The target was a hemin receptor from Chloroflexota.

Target sequence: MSLTDKQRQLVSASFAQLVPVTKEATSVFYNHLWSIAPETKTMFHLEDIEQQGIKLMQTLGIAVRAIHDLNTIGPFLYDLGQRHITYGVSKDQYNLVKSALLTMIEHCLGGDFTPEVREAWDVTYNIITDLTLTAYD

Starting binder: EDEDEDEDEEDDRIAREFFEKLQKVMDDFLENGGSLYDDDDDDDEIEELMKEFDKELDDIFEEAKKEGPSVAIRVLKLLFAHFISVVFKQ

Structure prediction before any mutation:
């Protein structure tokens, strides 16, 4: 499982479109997350959203960059889905975040959220999920 | 006979070192201009900051890649776990 050069370009370009609208992106992300997992809302105060959005977009950008820069080992990444440290993240958390992430990107990109862009993000996130899920024991 | 297990612990420690470098780059970016993401005609300033940010990340990822696939994967896992922690503010 690996990303094509086109998929890397699509993710990078669409992420760059999110950065200037970080406040809107973050609001859409958390409104969706809180809709599908209301119990997560008790961890936040509304005043924290702007600061949280900056951190969210920064860490997302780094994670996307890491997958792209380290992708030359893609087949090895897939094969190394052995027992490894999960770092305290559950499968449910990954699924909730994926839903909120794609919803955010769809909203912010509008017509630029083509089927190809959606697929590029889906593949990118699935690489991360496959790594962490196969390491879960 | 358990040297493979010792290599896993060593790789985890090395990956945590790279993760600490990434955290410092993240903190530096926020201090120096991460709040400028919502500008009008100052897109050039944000673009320059992002280019510097990307360059620092690229250097760190190139070093991590040289340590081998095990370290690279662990760095990815640490980064994504951190992303999830940020999402849930933990």
């Amino acid at each position: 499982m690996s990303l094509t050069d086109k998929q890397r370009q699509l993710v990078s370009a669409s992420f760059a479109q999110l950065v200037p609208v970080t406040k809107e992106a973050t609001s859409v992300f958390y409104n969706h997350l809180w809709s599908i997992a209301p119990e997560t809302k008790t961890m936040f105060h509304l005043e924290d959203i702007e600061q949280q959005g900056i951190k969210l977009m920064q860490t997302l950008g780094i994670a996307v960059r890491a997958i792209h820069d380290l992708n030359t080992i893609g087949p090895f990444l897939y094969d190394l889905g052995q027992r490894h440290i999960t770092y305290g993240v559950s499968k449910d958390q990954y699924n909730l975040v994926k839903s909120a992430l794609l919803t955010m990107i769809e909203h912010c990109l509008g017509g630029d959220f083509t089927p190809e862009v959606r697929e590029a993000w889906d593949v990118t996130y699935n690489i991360i999920t496959d790594l962490t899920l196969t390491a879960y024991d | 006979e358990d040297e493979d297990e010792d290599e896993d612990e060593e790789d985890d420690r090395i990956a945590r070192e790279f993760f600490e470098k990434l955290q410092k780059v993240m903190d530096d970016f926020l201090e120096n201009g991460g709040s400028l993401y919502d500008d009008d005609d100052d897109d050039d300033e944000i673009e320059e900051l992002m280019k510097e940010f990307d360059k620092e990340l690229d250097d760190i990822f190139e070093e991590a890649k040289k340590e081998g696939p095990s370290v690279a994967i662990r760095v990815l896992k640490l980064l994504f776990a951190h992303f999830i922690s940020v999402v849930f503010k933990q």

All structures and binding outcomes here are computed predictions, with no affinity measurements behind them.

Round 1 combined M26Y and S70M. Binder M26, in helix 1, lay against target Q58 and I62, while S70, in helix 3, grazed target L80. The pair was predicted to be tolerated, and the starting design remained the baseline. Y26 kept both neighbours but lost a backbone hydrogen bond to Q58, and M70 reached target L80 and R83. Gains and losses may have cancelled.

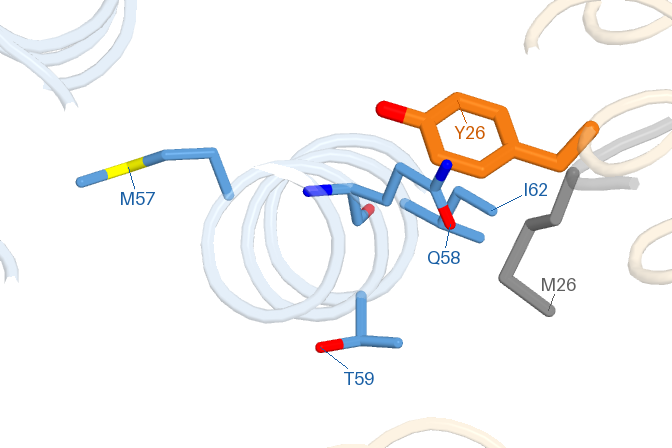
M26Y near target Q58, T59 and I62, with the old side chain gray, the new one orange and target residues blue. Dashes in these pictures mark polar contacts in a single prediction; a bond that most other predictions lack is treated as absent in the text.

Round 2 tested F88N and K89R at the binder's C-terminal end. F88 contacted target L33, T40, Q93 and V97, and K89 touched F44 and formed a salt bridge with D48. Predicted binding was weaker, and neither substitution was kept. In a shifted pose, N88 retained only Q93 and R89 merely brushed M43. Lost hydrophobic packing and the broken salt bridge were both plausible causes.

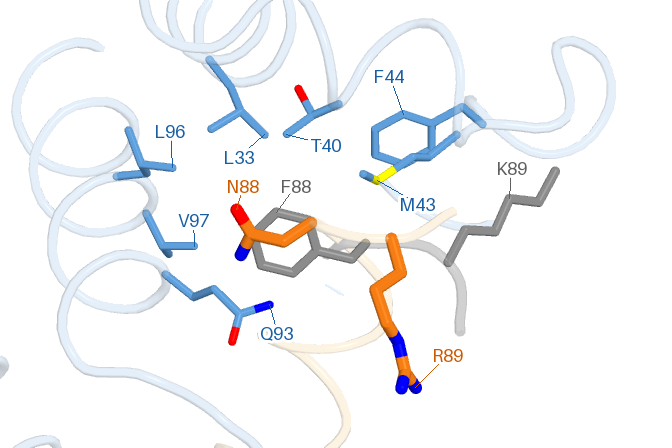
F88N and K89R with target L33, T40, M43, F44, Q93 and V97.

Round 3 introduced F61M in helix 2, where the ring rested on target R65, A66 and D69. Predicted binding was about the same, so the baseline stood. The binder repositioned and M61 met target I62 instead, suggesting that a flexible hydrophobic side chain could find alternative packing.

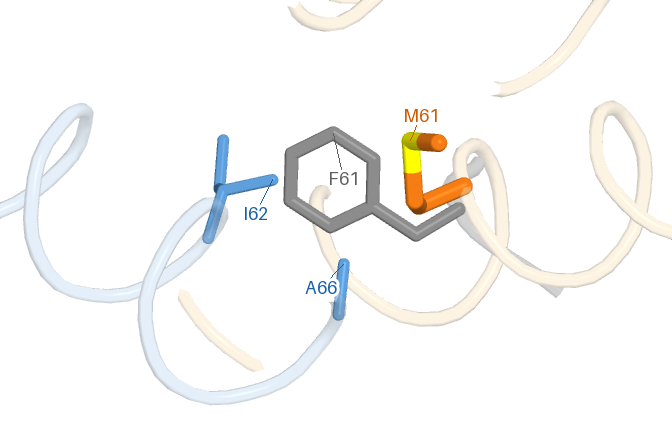
F61M near target I62 and A66, with the old binder superposed on the new pose.

Round 4 applied M26L to the methionine beside target Q58 and I62. The modelled interaction got stronger, and this design became the baseline. L26 kept both neighbours without the backbone hydrogen bond, while binder F29 gained target Q58 and binder V87 gained L56. Compact leucine may have let the helices settle better than methionine or tyrosine did.

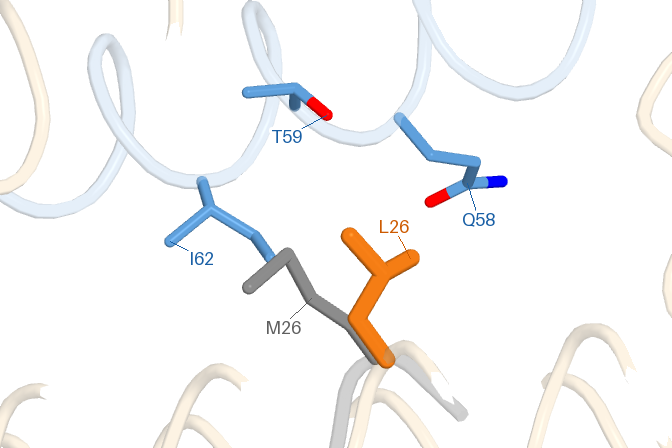
M26L with target Q58, T59 and I62.

Round 5 paired Y37A with F61Q. Binder Y37, in helix 1, touched target T22 and I54, and F61 now spanned R65, A66, D69 and L70. The pair was predicted to be severely damaging and was dropped. A37 had no stable partner and Q61 kept only R65. Either missing ring could have accounted for the decline.

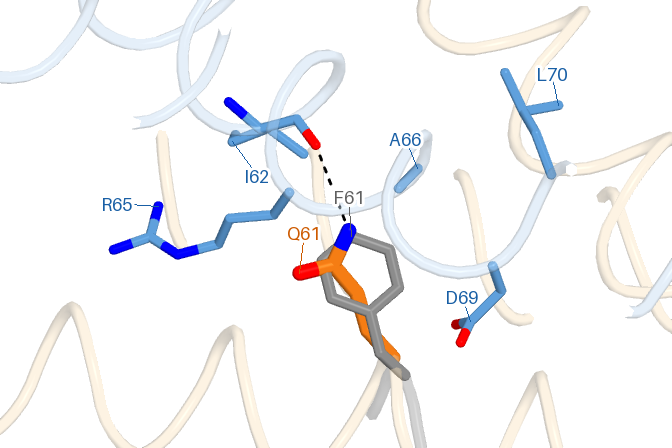
F61Q with target R65, A66, D69 and L70.

Round 6 made F61A alone, removing the ring from those same four target residues. Predicted binding was much weaker, and F61 was retained. A61 only skimmed target D69, and binder A72 and V75 lost target L70. Together with the methionine and glutamine results, this suggested that position 61 needed hydrophobic bulk, though not necessarily a ring.

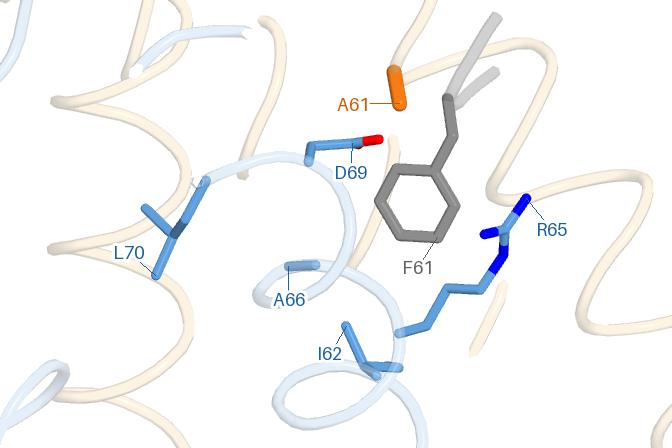
F61A with target R65, A66, D69 and L70.

Round 7 combined F29V and K89E. Binder F29, in helix 1, lay on target Q58, and K89 contacted F44 and Q52 in this baseline. The modelled interaction got far weaker, so both were discarded. V29 still reached Q58 and E89 still reached F44, leaving the contacts a poor explanation. A negative charge near target E47 and D48 may have been unfavourable, but the smaller residue at 29 could also have contributed.

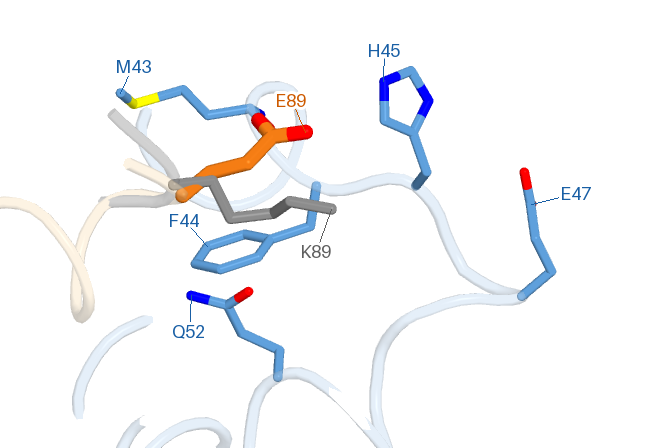
K89E with target M43, F44, E47 and Q52.

Round 8 altered neighbouring helix 1 positions with L36Q and Y37T. L36 touched target Q58, and Y37 covered T22 and I54. A large loss of binding was predicted, and the baseline was unchanged. Neither new residue held a lasting contact, and binder L26 lost target I62. These polar replacements probably could not supply the original nonpolar packing.

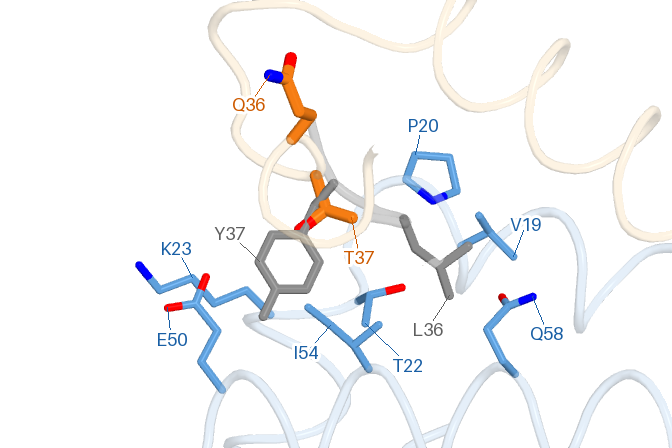
Y37T and L36Q with target T22, I54 and Q58.

Round 9 tested D54E and K77A. Binder D54, in helix 2, formed a salt bridge and a backbone hydrogen bond with target R65. K77, in helix 3, lay along target Y87, L131 and T132 and hydrogen-bonded to the L131 backbone. Predicted binding fell sharply, and the pair was set aside. E54 preserved the salt bridge, but both hydrogen bonds and the T132 contact disappeared. Side-chain length may have mattered at either site.

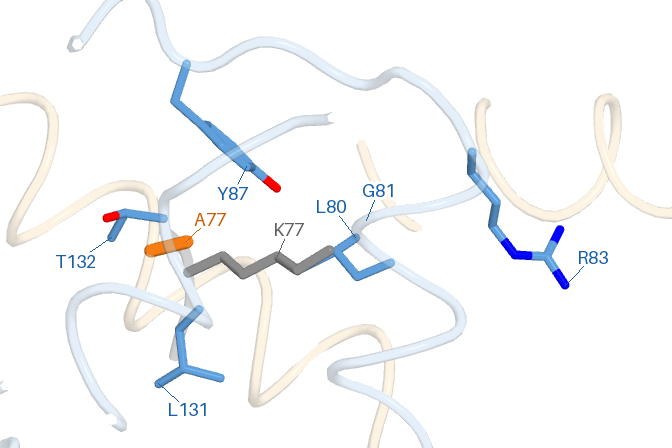
K77A with target Y87, L131 and T132.

Round 10 made the single substitution F88Y, at a ring surrounded by target L33, T40, Q93, L96 and V97. It was predicted to be strongly damaging and was not adopted. Y88 kept only the polar T40 and Q93, and binder K89 lost target F44 and Q52. The largely hydrophobic pocket apparently accommodated a hydroxyl poorly, consistent with the asparagine result.

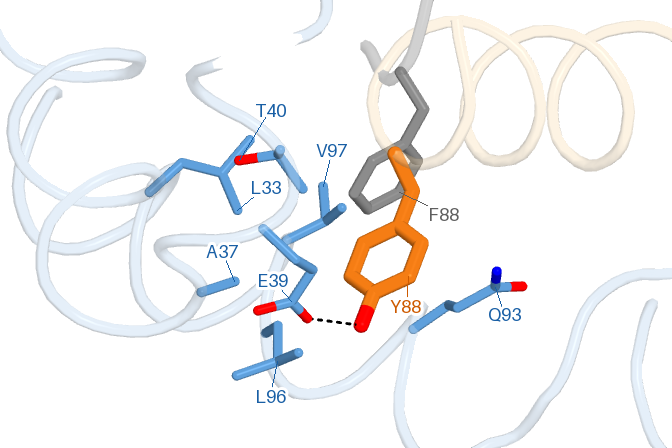
F88Y with target L33, T40, Q93, L96 and V97.

Round 11 combined S85K and V87A in helix 3. S85 had no persistent partner, whereas V87 touched target F29, L56 and V97 and hydrogen-bonded through its backbone to Y30. The pair was predicted to be advantageous and entered the baseline. K85 bonded to the backbone of target Y87 and lay against V89, while A87 kept F29 and the Y30 bond. Lysine's reach, relief of crowding by alanine, or both may have helped.

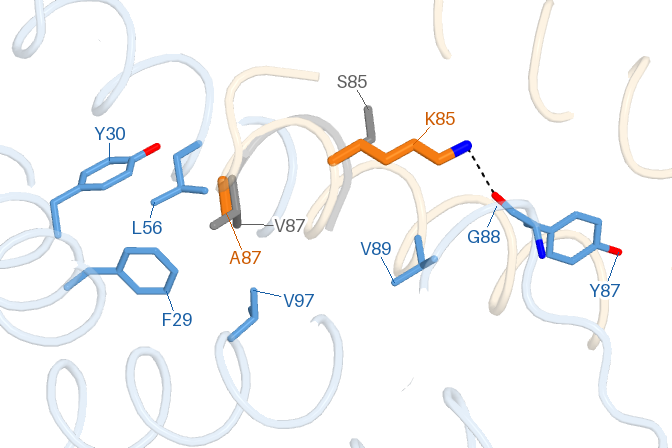
V87A and S85K with target F29, Y30, L56, Y87 and V89.

Round 12 introduced A72Q and I84A, also in helix 3. A72 touched target L70, and I84 sat among V89, Q93, Y94 and V97. Predicted binding was stronger, and both were carried forward. Q72 kept L70, added T72 and hydrogen-bonded to the N71 backbone, while A84 retained only V89 and Y94. The new bond may have outweighed the lost packing, or the smaller residue may have fitted better.

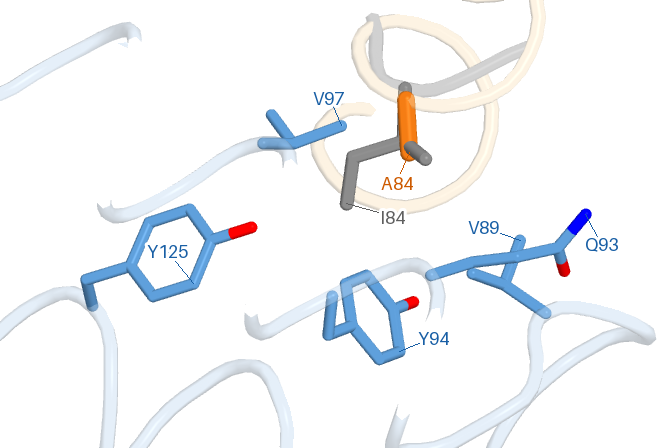
I84A with target V89, Q93, Y94 and V97.

Round 13 paired L76I with F88L. Binder L76, in helix 3, contacted target A66, I67, I73 and I128, and F88 occupied its pocket around L33 and V97. The modelled interaction was essentially unchanged, as was the baseline. I76 exchanged target I73 for L70, and L88 held L33, Q93 and V97. Unlike asparagine or tyrosine, leucine kept position 88 fully nonpolar, which probably explained the tolerance.

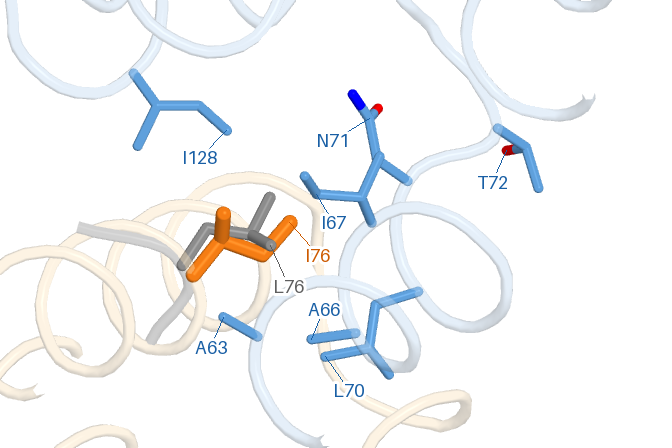
L76I with target A66, I67, L70 and I128.

Round 14 tested L22R and D54Q. Binder L22, in helix 1, rested on target I62, and D54 paired with R65. The modelled interaction got weaker, and neither was retained. The pose moved, R22 found no stable partner, and Q54 only grazed target F15, G61 and R65. Placing a charge beside I62 and neutralising the partner of R65 could each have been costly.

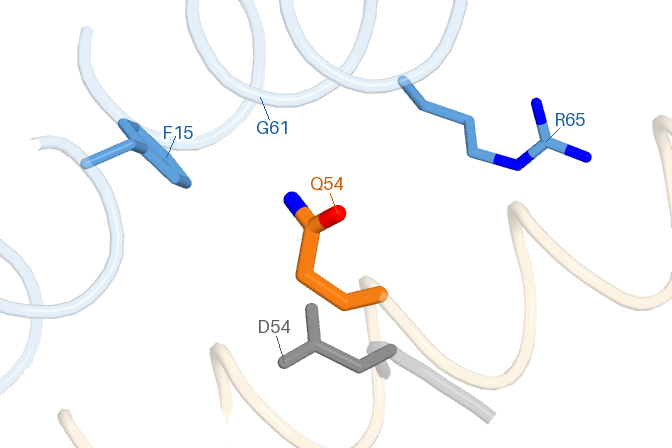
D54Q near target F15, G61 and R65, with the old binder superposed on the new pose.

Round 15 made S70V, at a serine that now lightly brushed target Q82. The substitution was predicted to be tolerated but was not taken up. V70 made no consistent contact, suggesting that this peripheral position contributed little.

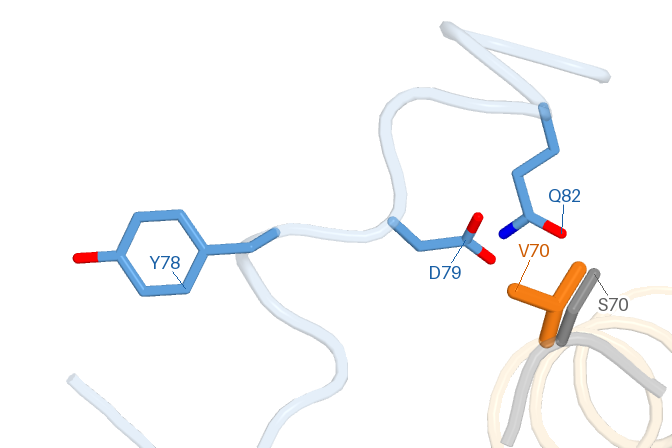
S70V with target Y78, D79 and Q82.

Round 16 combined L76I with F83L. L76 again contacted target A66, I67, I73 and I128, while binder F83, in helix 3, touched F29, L56, T59, L60 and V97. Predicted binding stayed level, and the baseline held. I76 added target L70, and L83 kept L56, T59 and L60. Preserving hydrophobic character seemed sufficient at both sites.

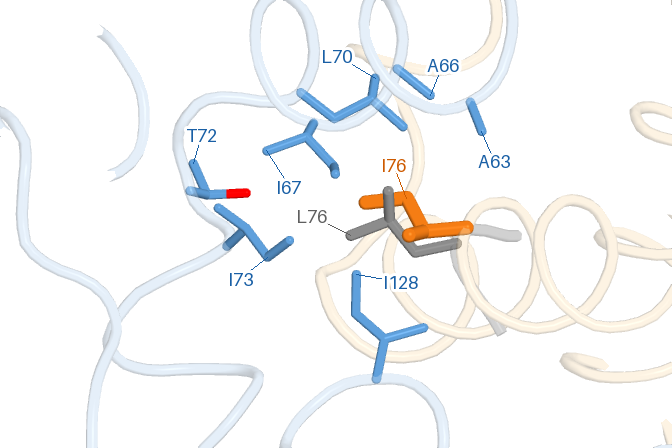
L76I with target A66, I67, L70, I73 and I128.

The best design came from round 12 and carried M26L, A72Q, I84A, S85K and V87A. Its predicted binding was far stronger than that of the starting design, and its interface was modelled with confidence.

Final binder: EDEDEDEDEEDDRIAREFFEKLQKVLDDFLENGGSLYDDDDDDDEIEELMKEFDKELDDIFEEAKKEGPSVQIRVLKLLFAHFAKVAFKQ

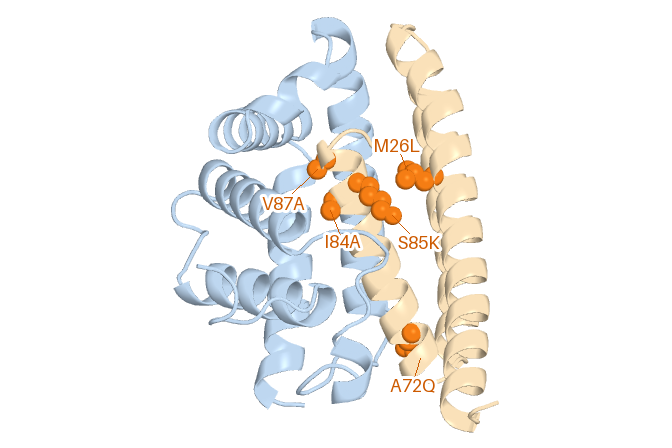
The final complex, with the target pale blue, the binder pale orange and side chains that differ from the start as orange spheres.

Overall, the predictions favoured a hydrophobic helix 3, with binder L76, F80 and F83 against target I67, I128 and L60, and phenylalanine or leucine at 88 in the pocket around target L33 and V97. They also favoured leucine at 26 beside target I62 and a large nonpolar residue at 61 near A66 and L70. Support for other positions came only from paired substitutions: tyrosine at 37 against target I54, aspartate at 54 for R65, lysine at 89 near D48, long polar side chains at 72, 77 and 85 that reached the target backbone, and alanine at 84 and 87. The clearest choices to avoid were truncation at 61 and a hydroxyl-bearing ring at 88. Less certainly, the predictions also argued against small residues at 37, arginine at 22 and an acid at 89.